The target is a transcriptional regulator from Companilactobacillus: MRANDFSTSSIFADNEYLKRAMGSKQFDLSMEIIKLERELNLSQKEAAAILNLPLDRFLKYEAGDRRIPEDRFQKVIDELSDLRDDRNGVLS

The starting antibody Fv, numbered sequentially along each chain: VH: QVQLQQSGAEVKKPGESLKISCEASGYTPDDATFGWVRQMPGKGLEWMGIILIDFGFTRYSPPFQGQVTITADRSITTAYLEWSSLKASDTAMYYCARTADDGRFGLFDPWGQGTLVTVSS VL: DIQMTQSPDSLAVSLGERATINCESSQTLSDDVFEENDLAWYQQKPGQPPKLLISWEPQRQSGVPDRFSGSGSGTSFTLTISSLQAEDVAVYYCQQVLNVPLTFGQGTRLEIK

In silico complex, binder last:
Amino acid sequence: MRANDFSTSSIFADNEYLKRAMGSKQFDLSMEIIKLERELNLSQKEAAAILNLPLDRFLKYEAGDRRIPEDRFQKVIDELSDLRDDRNGVLS
Amino acid sequence: QVQLQQSGAEVKKPGESLKISCEASGYTPDDATFGWVRQMPGKGLEWMGIILIDFGFTRYSPPFQGQVTITADRSITTAYLEWSSLKASDTAMYYCARTADDGRFGLFDPWGQGTLVTVSS
Amino acid sequence: DIQMTQSPDSLAVSLGERATINCESSQTLSDDVFEENDLAWYQQKPGQPPKLLISWEPQRQSGVPDRFSGSGSGTSFTLTISSLQAEDVAVYYCQQVLNVPLTFGQGTRLEIK
Repeated sequence: MRANDFSTSSIFADNEYLKRAMGSKQFDLSMEIIKLERELNLSQKEAAAILNLPLDRFLKYEAGDRRIPEDRFQKVIDELSDLRDDRNGVLS
Repeated sequence: QVQLQQSGAEVKKPGESLKISCEASGYTPDDATFGWVRQMPGKGLEWMGIILIDFGFTRYSPPFQGQVTITADRSITTAYLEWSSLKASDTAMYYCARTADDGRFGLFDPWGQGTLVTVSS
Repeated sequence: DIQMTQSPDSLAVSLGERATINCESSQTLSDDVFEENDLAWYQQKPGQPPKLLISWEPQRQSGVPDRFSGSGSGTSFTLTISSLQAEDVAVYYCQQVLNVPLTFGQGTRLEIK
């Protein structure tokens, strides 16, 4: 099906996904950030604002940019996790 | 194009309460952030805090934590700054502002016209 | 908190001459990963609210004249007005946008000599 339309584009898409999934700890950490955004029902702009980051810089965290050290990802995860825990504590 | 209209000047006595407003017009209600800045007479700019109106998140500069309350009304895209008990040292110009459209969080553009608050016996 | 110190506190410059305003931060505002400076410059004309001139270095905001420029890195930053005009009489503020609270410098008052 995908091979019909663009012959090789579906194969390349699968390969890019595999490279991303296998490529870095940053990718794994970015998935945690996205999970927290969904749990908090945050837009990208809202998440960036809470974290005091420019939107374009925050989007690089979401993409798992390999130039970003793992400890910076962990700091973002910790801040969003604290926010989630505070809001759940207040609501529960 | 967002424009910010602040409520008018106030003359108050110590101990009185006050709530001033900053209404956004033009394109809204997807705008995330209002900020408040104090400028005491003849002094510079002081960052007071921000509110994300849709999410309901606030953050204060430490000197203002517990001294003022920042709130918002999403339905009319208005932010508020409130004192429960004014002090003479609260005499200042108060500006509201929005996060700039150029994608840098914490940069303020545009600014409201300011609300002068005078607190004296 | 990040402290922001401007110098000079005031200066007088003749029309058409170059004005230079300095801003020093208590810690680096440069990000080597993103290659950005977390700093902005504002202009406040008498009786007016502040106006954003330059968002992180050296991007001028729309409608800001070419005579305004920003430079610097690390902890030391400069706003330059290459040819001073009468309408440039104002107080200028730097602001760090790295960490809350997003502190401003104390301001630099610019006058016509």

The structures and outcomes here are all computed predictions, and none has been checked by experiment.

## Mutant 1

Changing heavy-chain Phe105 to Met, light-chain Phe34 to Asn and light-chain Asp38 to Ser is predicted to render the binder far less potent. In the reference, our starting design, Phe105 in CDR-H3 rests on target Ala49 and Asn52. In CDR-L1, Phe34 lies against target Arg57, Lys60 and Ile68, and Asp38 pairs with that arginine. The mutant cannot be placed reliably, so we cannot tell which loss matters most.

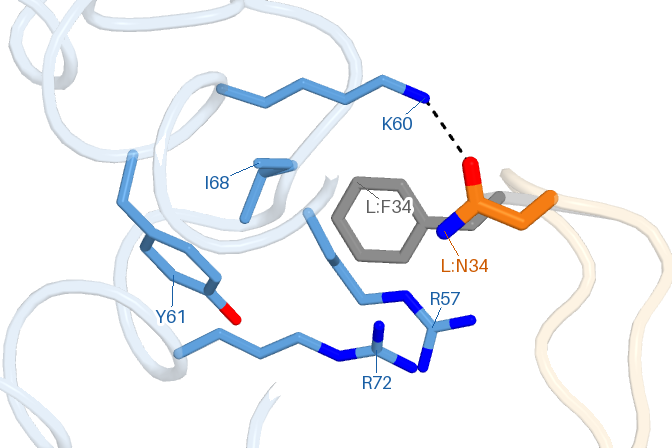
Light-chain Phe34 to Asn near target Arg57, Lys60 and Ile68, with the old side chain gray, the new one orange and target residues blue. These views use one predicted model apiece and draw its polar contacts as dashes; only those that persist from model to model count as bonds in the text.

## Mutant 2

Combining heavy-chain Asp54 to Ser, heavy-chain Phe57 to Tyr and light-chain Glu36 to Asp is expected to benefit binding. In CDR-H2, Asp54 sits close to another acid, target Glu46, whereas serine hydrogen-bonds to it. Tyr57 still covers target Ile50 and Leu83. The shorter Asp36 keeps the salt bridge to target Arg57 without crowding target Asp56. Relief of charge repulsion plausibly outweighs a lost hydrogen bond from heavy-chain Arg59 to the target Ile50 backbone. This becomes the reference.

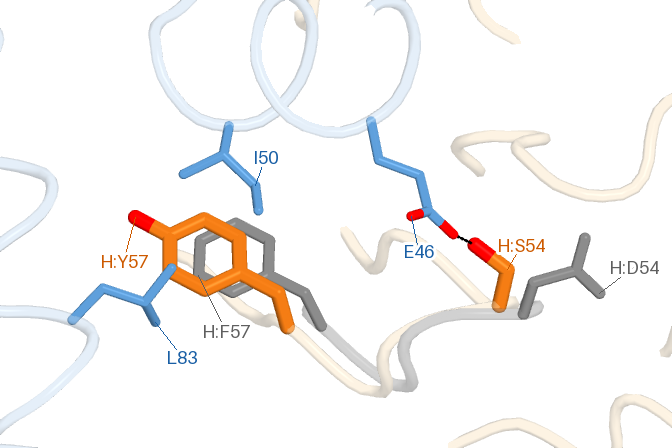
Heavy-chain Phe57 to Tyr and Asp54 to Ser, with target Glu46, Ile50 and Leu83.

## Mutant 3

With heavy-chain Leu52 to Tyr, light-chain Phe34 to Leu and light-chain Asp38 to Arg, modelled affinity appears far lower than the reference's. Leu52 normally fits against target Glu46, Ala49 and Ile50, where tyrosine may be too bulky. Leucine removes the ring at 34, and arginine puts a positive charge where an acid paired with target Arg57. No dependable pose emerges to test these explanations, and we keep the reference.

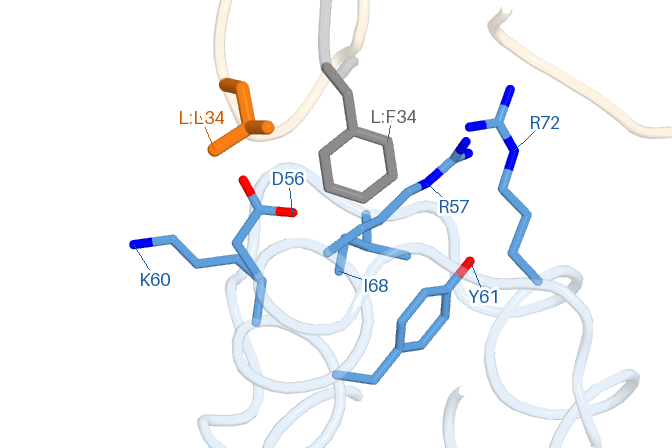
Light-chain Phe34 to Leu, with target Arg57, Lys60, Ile68 and their neighbours.

## Mutant 4

Predicted affinity stays about the same with heavy-chain Ser54 to Arg, heavy-chain Gly103 to Ile and light-chain Asp38 to Glu. Arg54 replaces serine's hydrogen bond to target Glu46 with a salt bridge and reaches the target Asn41 backbone. Gly103 only grazes target Ala49, while Ile103 makes a backbone hydrogen bond with target Leu55. Glu38 still pairs with target Arg57, and heavy-chain Asp31 engages target Ser43, Lys45 and Glu46. These additions bring no evident return, and the reference stands.

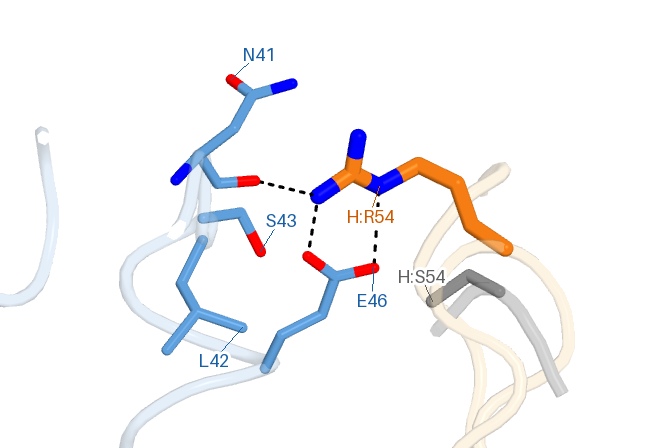
Heavy-chain Ser54 to Arg, with target Asn41, Leu42, Ser43 and Glu46.

## Mutant 5

Heavy-chain Phe55 to Val with heavy-chain Phe105 to Thr renders the binder more potent in the prediction. Phe55 contacts target Leu42, Ile50, Leu83 and Arg87, while valine only brushes target Leu42 and Glu46. Thr105 gives up the ring's contact with target Ile50 but stays on target Ala49 and hydrogen-bonds to target Asn52. Heavy-chain Asp31 gains a salt bridge to target Lys45. Perhaps smaller side chains let the loops settle better, though neither mutation is isolated. This is the new reference.

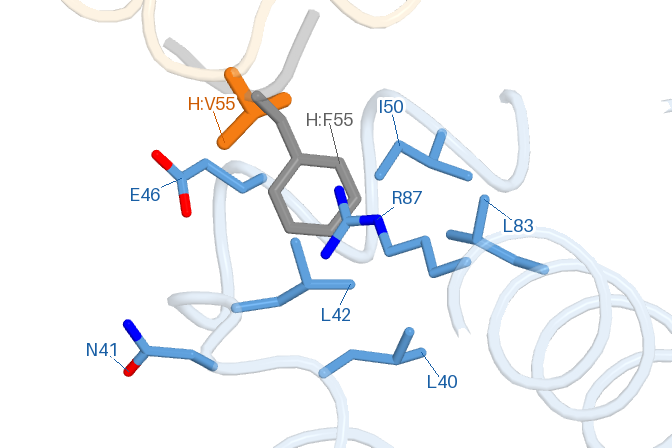
Heavy-chain Phe55 to Val, with target residues including Leu42, Glu46, Ile50, Leu83 and Arg87.

## Mutant 6

Light-chain Leu102 to Tyr is likely, by the prediction, to be detrimental to binding. This CDR-L3 leucine hardly reaches target Asn52, whereas tyrosine lies against it and adds a hydrogen bond. However, light-chain Trp56 loses its contact with target Pro54. I suspect the larger ring disturbs the neighbouring fit. The reference is unchanged.

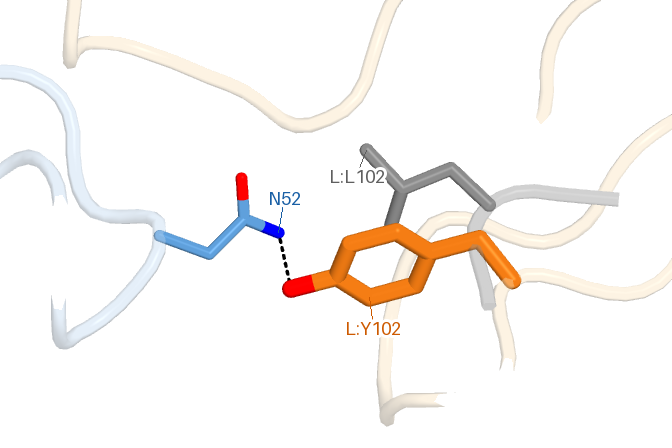
Light-chain Leu102 to Tyr beside target Asn52.

## Mutant 7

The heavy-chain Gly103 to Asn mutant appears to have higher computed affinity than the reference. Glycine only skims target Ala48 and Leu53 to Leu55. Asparagine rests on target Asp56 and hydrogen-bonds to its backbone, a good use for a small, neutral amide beside an acid. Next door, heavy-chain Asp102 now contacts target Lys45 and Leu55 and forms a salt bridge with the lysine, suggesting that CDR-H3 as a whole seats better. We carry this forward as the reference.

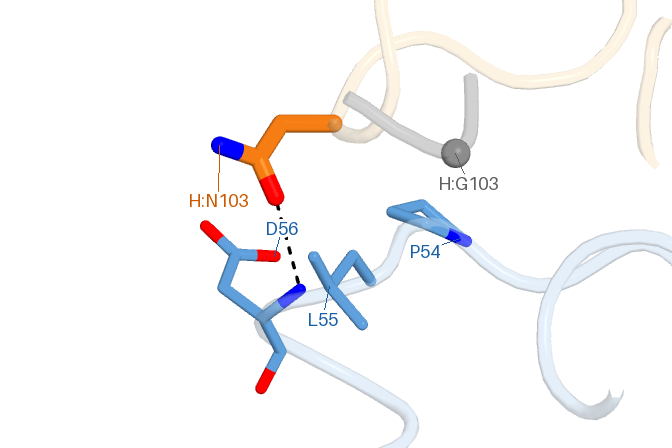
Heavy-chain Gly103 to Asn, with the old binder laid onto the new pose, near target Pro54, Leu55 and Asp56.

## Mutant 8

Predicted affinity falls sharply with heavy-chain Asp102 to Pro, light-chain Val97 to Thr and light-chain Val100 to Lys. Pro102 loses aspartate's hold on target Lys45 and Leu55, and heavy-chain Asn103 leaves target Asp56. Thr97 keeps the backbone hydrogen bond to target Asn52, while Lys100 trades contact with that residue for a hydrogen bond to the target Ile50 backbone. Heavy-chain Arg59 reaches target Glu79 and light-chain Asn99 reaches target Lys75, apparently without making up for CDR-H3. We retain the reference.

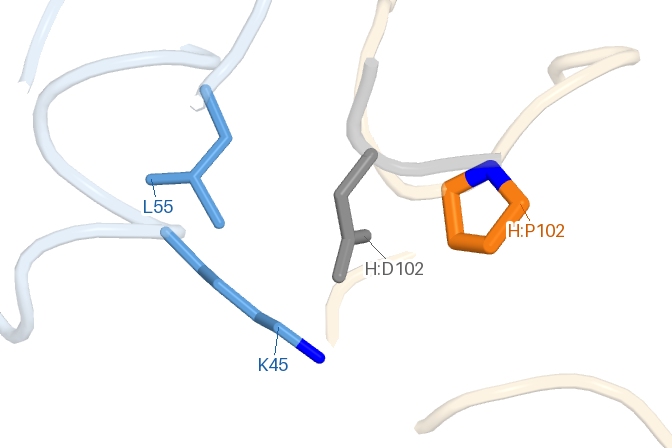
Heavy-chain Asp102 to Pro, with target Lys45 and Leu55.

## Mutant 9

Heavy-chain Pro29 to Glu with light-chain Trp56 to Phe leaves predicted potency essentially unchanged. In CDR-H1, proline's glancing contact with target Lys45 becomes a salt bridge, but that lysine already has acidic partners, so another may add little. In CDR-L2, phenylalanine sits on target Pro54 as tryptophan does. Neither mutation is kept.

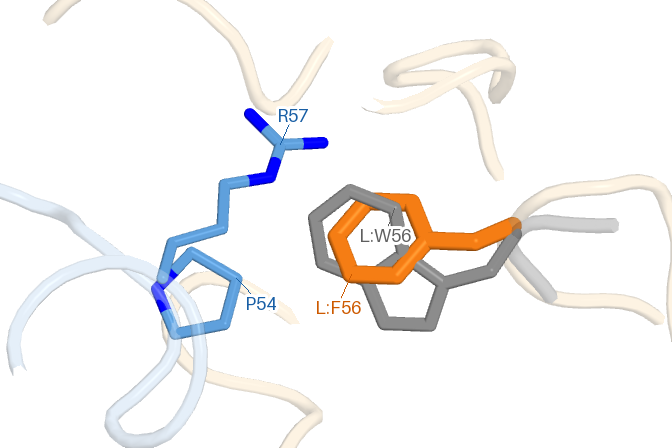
Light-chain Trp56 to Phe, with target Pro54 and Arg57.

## Mutant 10

Heavy-chain Gly56 to Ser together with light-chain Val100 to Lys is expected to harm binding. Neither residue at 56 makes lasting contact with the target. Lys100 again leaves target Asn52 for the target Ile50 backbone, and heavy-chain Asp102 lets go of target Lys45 and the target Leu55 backbone. Either mutation might shift the binder enough to cause this. The reference remains.

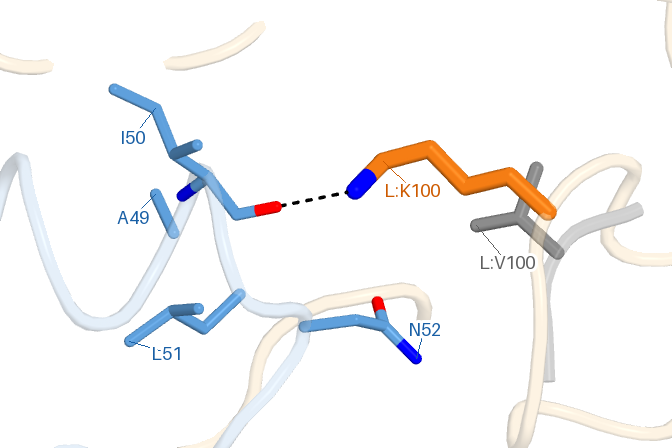
Light-chain Val100 to Lys, with target Ala49, Ile50, Leu51 and Asn52.

## Mutant 11

For heavy-chain Asp102 to Pro with light-chain Val100 to Lys, modelled affinity seems lower than the reference's. Pro102 touches target Lys45 but loses the salt bridge and target Leu55, and heavy-chain Asp31 also loses its pairing with the lysine. Lys100 swaps target Asn52 for the target Ile50 backbone and a salt bridge to target Glu79, apparently a poor exchange. The drop is milder than in mutant 8, which also carries light-chain Thr97. We keep the reference.

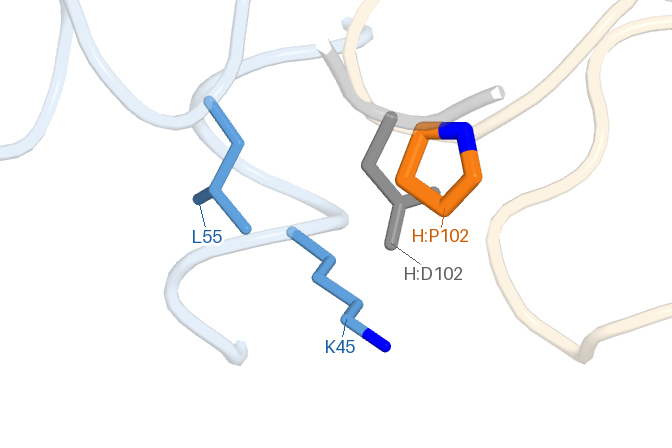
Heavy-chain Asp102 to Pro beside target Lys45 and Leu55.

## Mutant 12

Predicted affinity drops steeply with heavy-chain Phe34 to Ile. Neither side chain at this CDR-H1 position has steady contact with the target. Yet heavy-chain Asp31 and Asp102 stop resting against target Lys45, and heavy-chain Asn103 loses its hydrogen bond to the target Asp56 backbone. The ring probably supports the binding loops from within, so Phe34 stays.

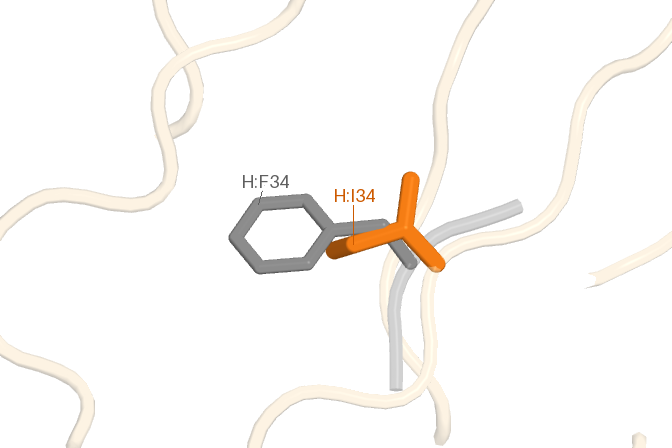
Heavy-chain Phe34 to Ile, with no target residue near enough to draw.

## Mutant 13

Heavy-chain Gly56 to Ser, heavy-chain Thr105 to Pro and light-chain Leu102 to Tyr are predicted to make the binder much less potent. Ser56 stays clear of the target, and Tyr102 again engages target Asn52. Pro105 spreads across target Asn52, Leu53 and Pro54 but loses threonine's hydrogen bond to the Leu53 backbone. Heavy-chain Asp102 and Asn103 also lose contacts, suggesting a displaced CDR-H3. The reference holds.

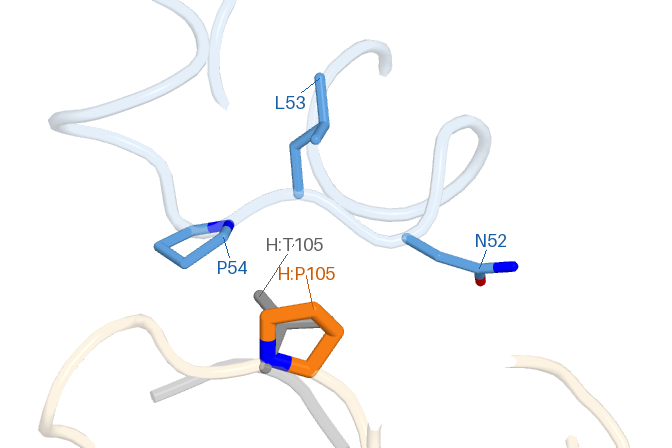
Heavy-chain Thr105 to Pro, with target Asn52, Leu53 and Pro54.

## Mutant 14

Light-chain Val97 to Thr with light-chain Leu102 to Tyr is expected to be strongly detrimental to binding. Thr97 preserves the backbone hydrogen bond to target Asn52, and Tyr102 adds its own bond there. But heavy-chain Asp102 releases target Lys45 and the target Leu55 backbone, while heavy-chain Arg104 approaches the like-charged target Arg57. The penalty exceeds that of Tyr102 alone on an earlier reference, again casting suspicion on Thr97. Neither is adopted.

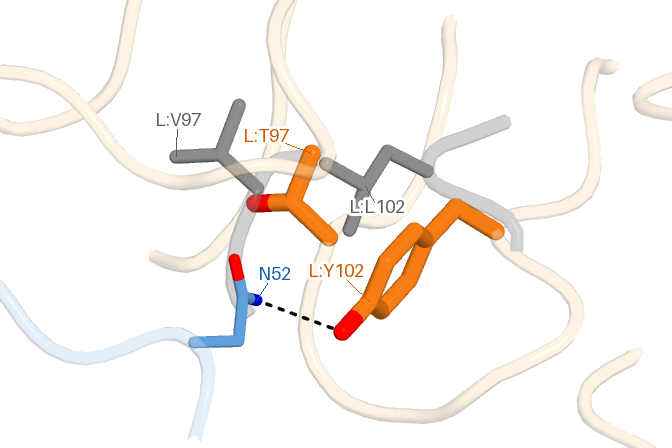
Light-chain Val97 to Thr and Leu102 to Tyr, with target Asn52.

## Mutant 15

With heavy-chain Asp102 to Pro alone, computed affinity appears lower than the reference's. Proline keeps the contacts with target Lys45 and Leu55, including the backbone hydrogen bond. What disappears is the salt bridge to the lysine, along with that from heavy-chain Asp31. This points to the value of charge pairing, although proline also constrains the loop. Asp102 is retained.

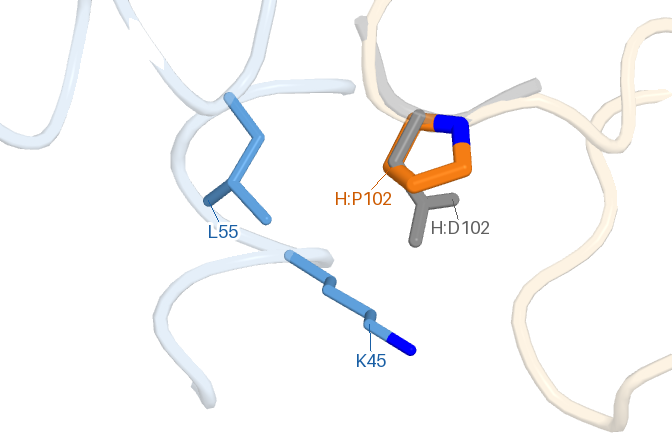
Heavy-chain Asp102 to Pro, shown with target Lys45 and Leu55.

## Mutant 16

Predicted affinity goes down with heavy-chain Thr105 to Pro and heavy-chain Leu107 to Ile. Position 107 has no persistent target contact either way. Pro105 again gains target Pro54 at the cost of the hydrogen bond to the target Leu53 backbone, and heavy-chain Asp102 loses target Lys45 and its backbone bond to target Leu55. Proline may distort CDR-H3, though it is never tested alone. The reference stays.

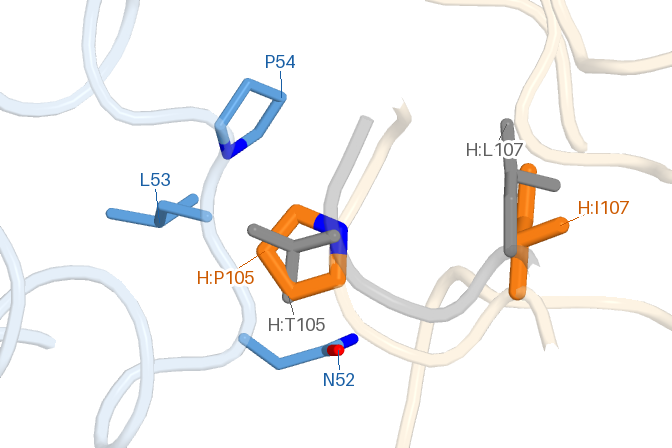
Heavy-chain Thr105 to Pro and Leu107 to Ile, with target Asn52, Leu53 and Pro54.

## What the target wants

The best design is mutant 7, confidently placed and predicted to bind far better than the start. It carries heavy-chain Ser54, Val55, Tyr57, Asn103 and Thr105, and light-chain Asp36.

Its sequence is: VH: QVQLQQSGAEVKKPGESLKISCEASGYTPDDATFGWVRQMPGKGLEWMGIILISVGYTRYSPPFQGQVTITADRSITTAYLEWSSLKASDTAMYYCARTADDNRTGLFDPWGQGTLVTVSS VL: DIQMTQSPDSLAVSLGERATINCESSQTLSDDVFEDNDLAWYQQKPGQPPKLLISWEPQRQSGVPDRFSGSGSGTSFTLTISSLQAEDVAVYYCQQVLNVPLTFGQGTRLEIK

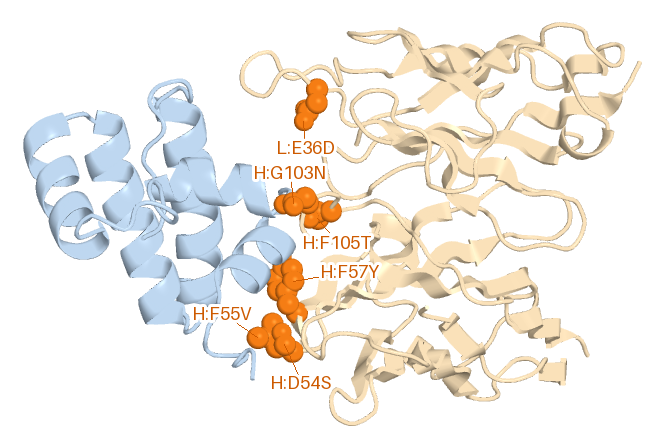
The final complex, with the target pale blue, the binder pale orange and side chains that differ from the start as orange spheres.

The predictions favor acids facing the target's basic residues: heavy-chain Asp31 and Asp102 at Lys45, and light-chain Asp31, Asp32, Asp36 and Asp38 around Arg57 and Arg72. Near the target's acids they favor neutral hydrogen-bonding groups, heavy-chain Ser54 at Glu46 and Asn103 at Asp56. Heavy-chain Thr105 supplies a small polar partner for the target Leu53 backbone.

The favored nonpolar contacts are heavy-chain Leu52 and Tyr57 over target Ile50, light-chain Val33 and Phe34 at target Ile68, and a light-chain aromatic at 56 on target Pro54. Around target Asn52, light-chain Val97, Leu98, Val100 and Leu102 are best left alone.

The predictions argue against proline at heavy-chain 102 and probably 105, tyrosine at light-chain 102, and losing the ring of heavy-chain Phe34. Above all, they favor keeping CDR-H3 seated against target Lys45, Leu55 and Asp56, since new contacts elsewhere repeatedly fail to compensate when it slips.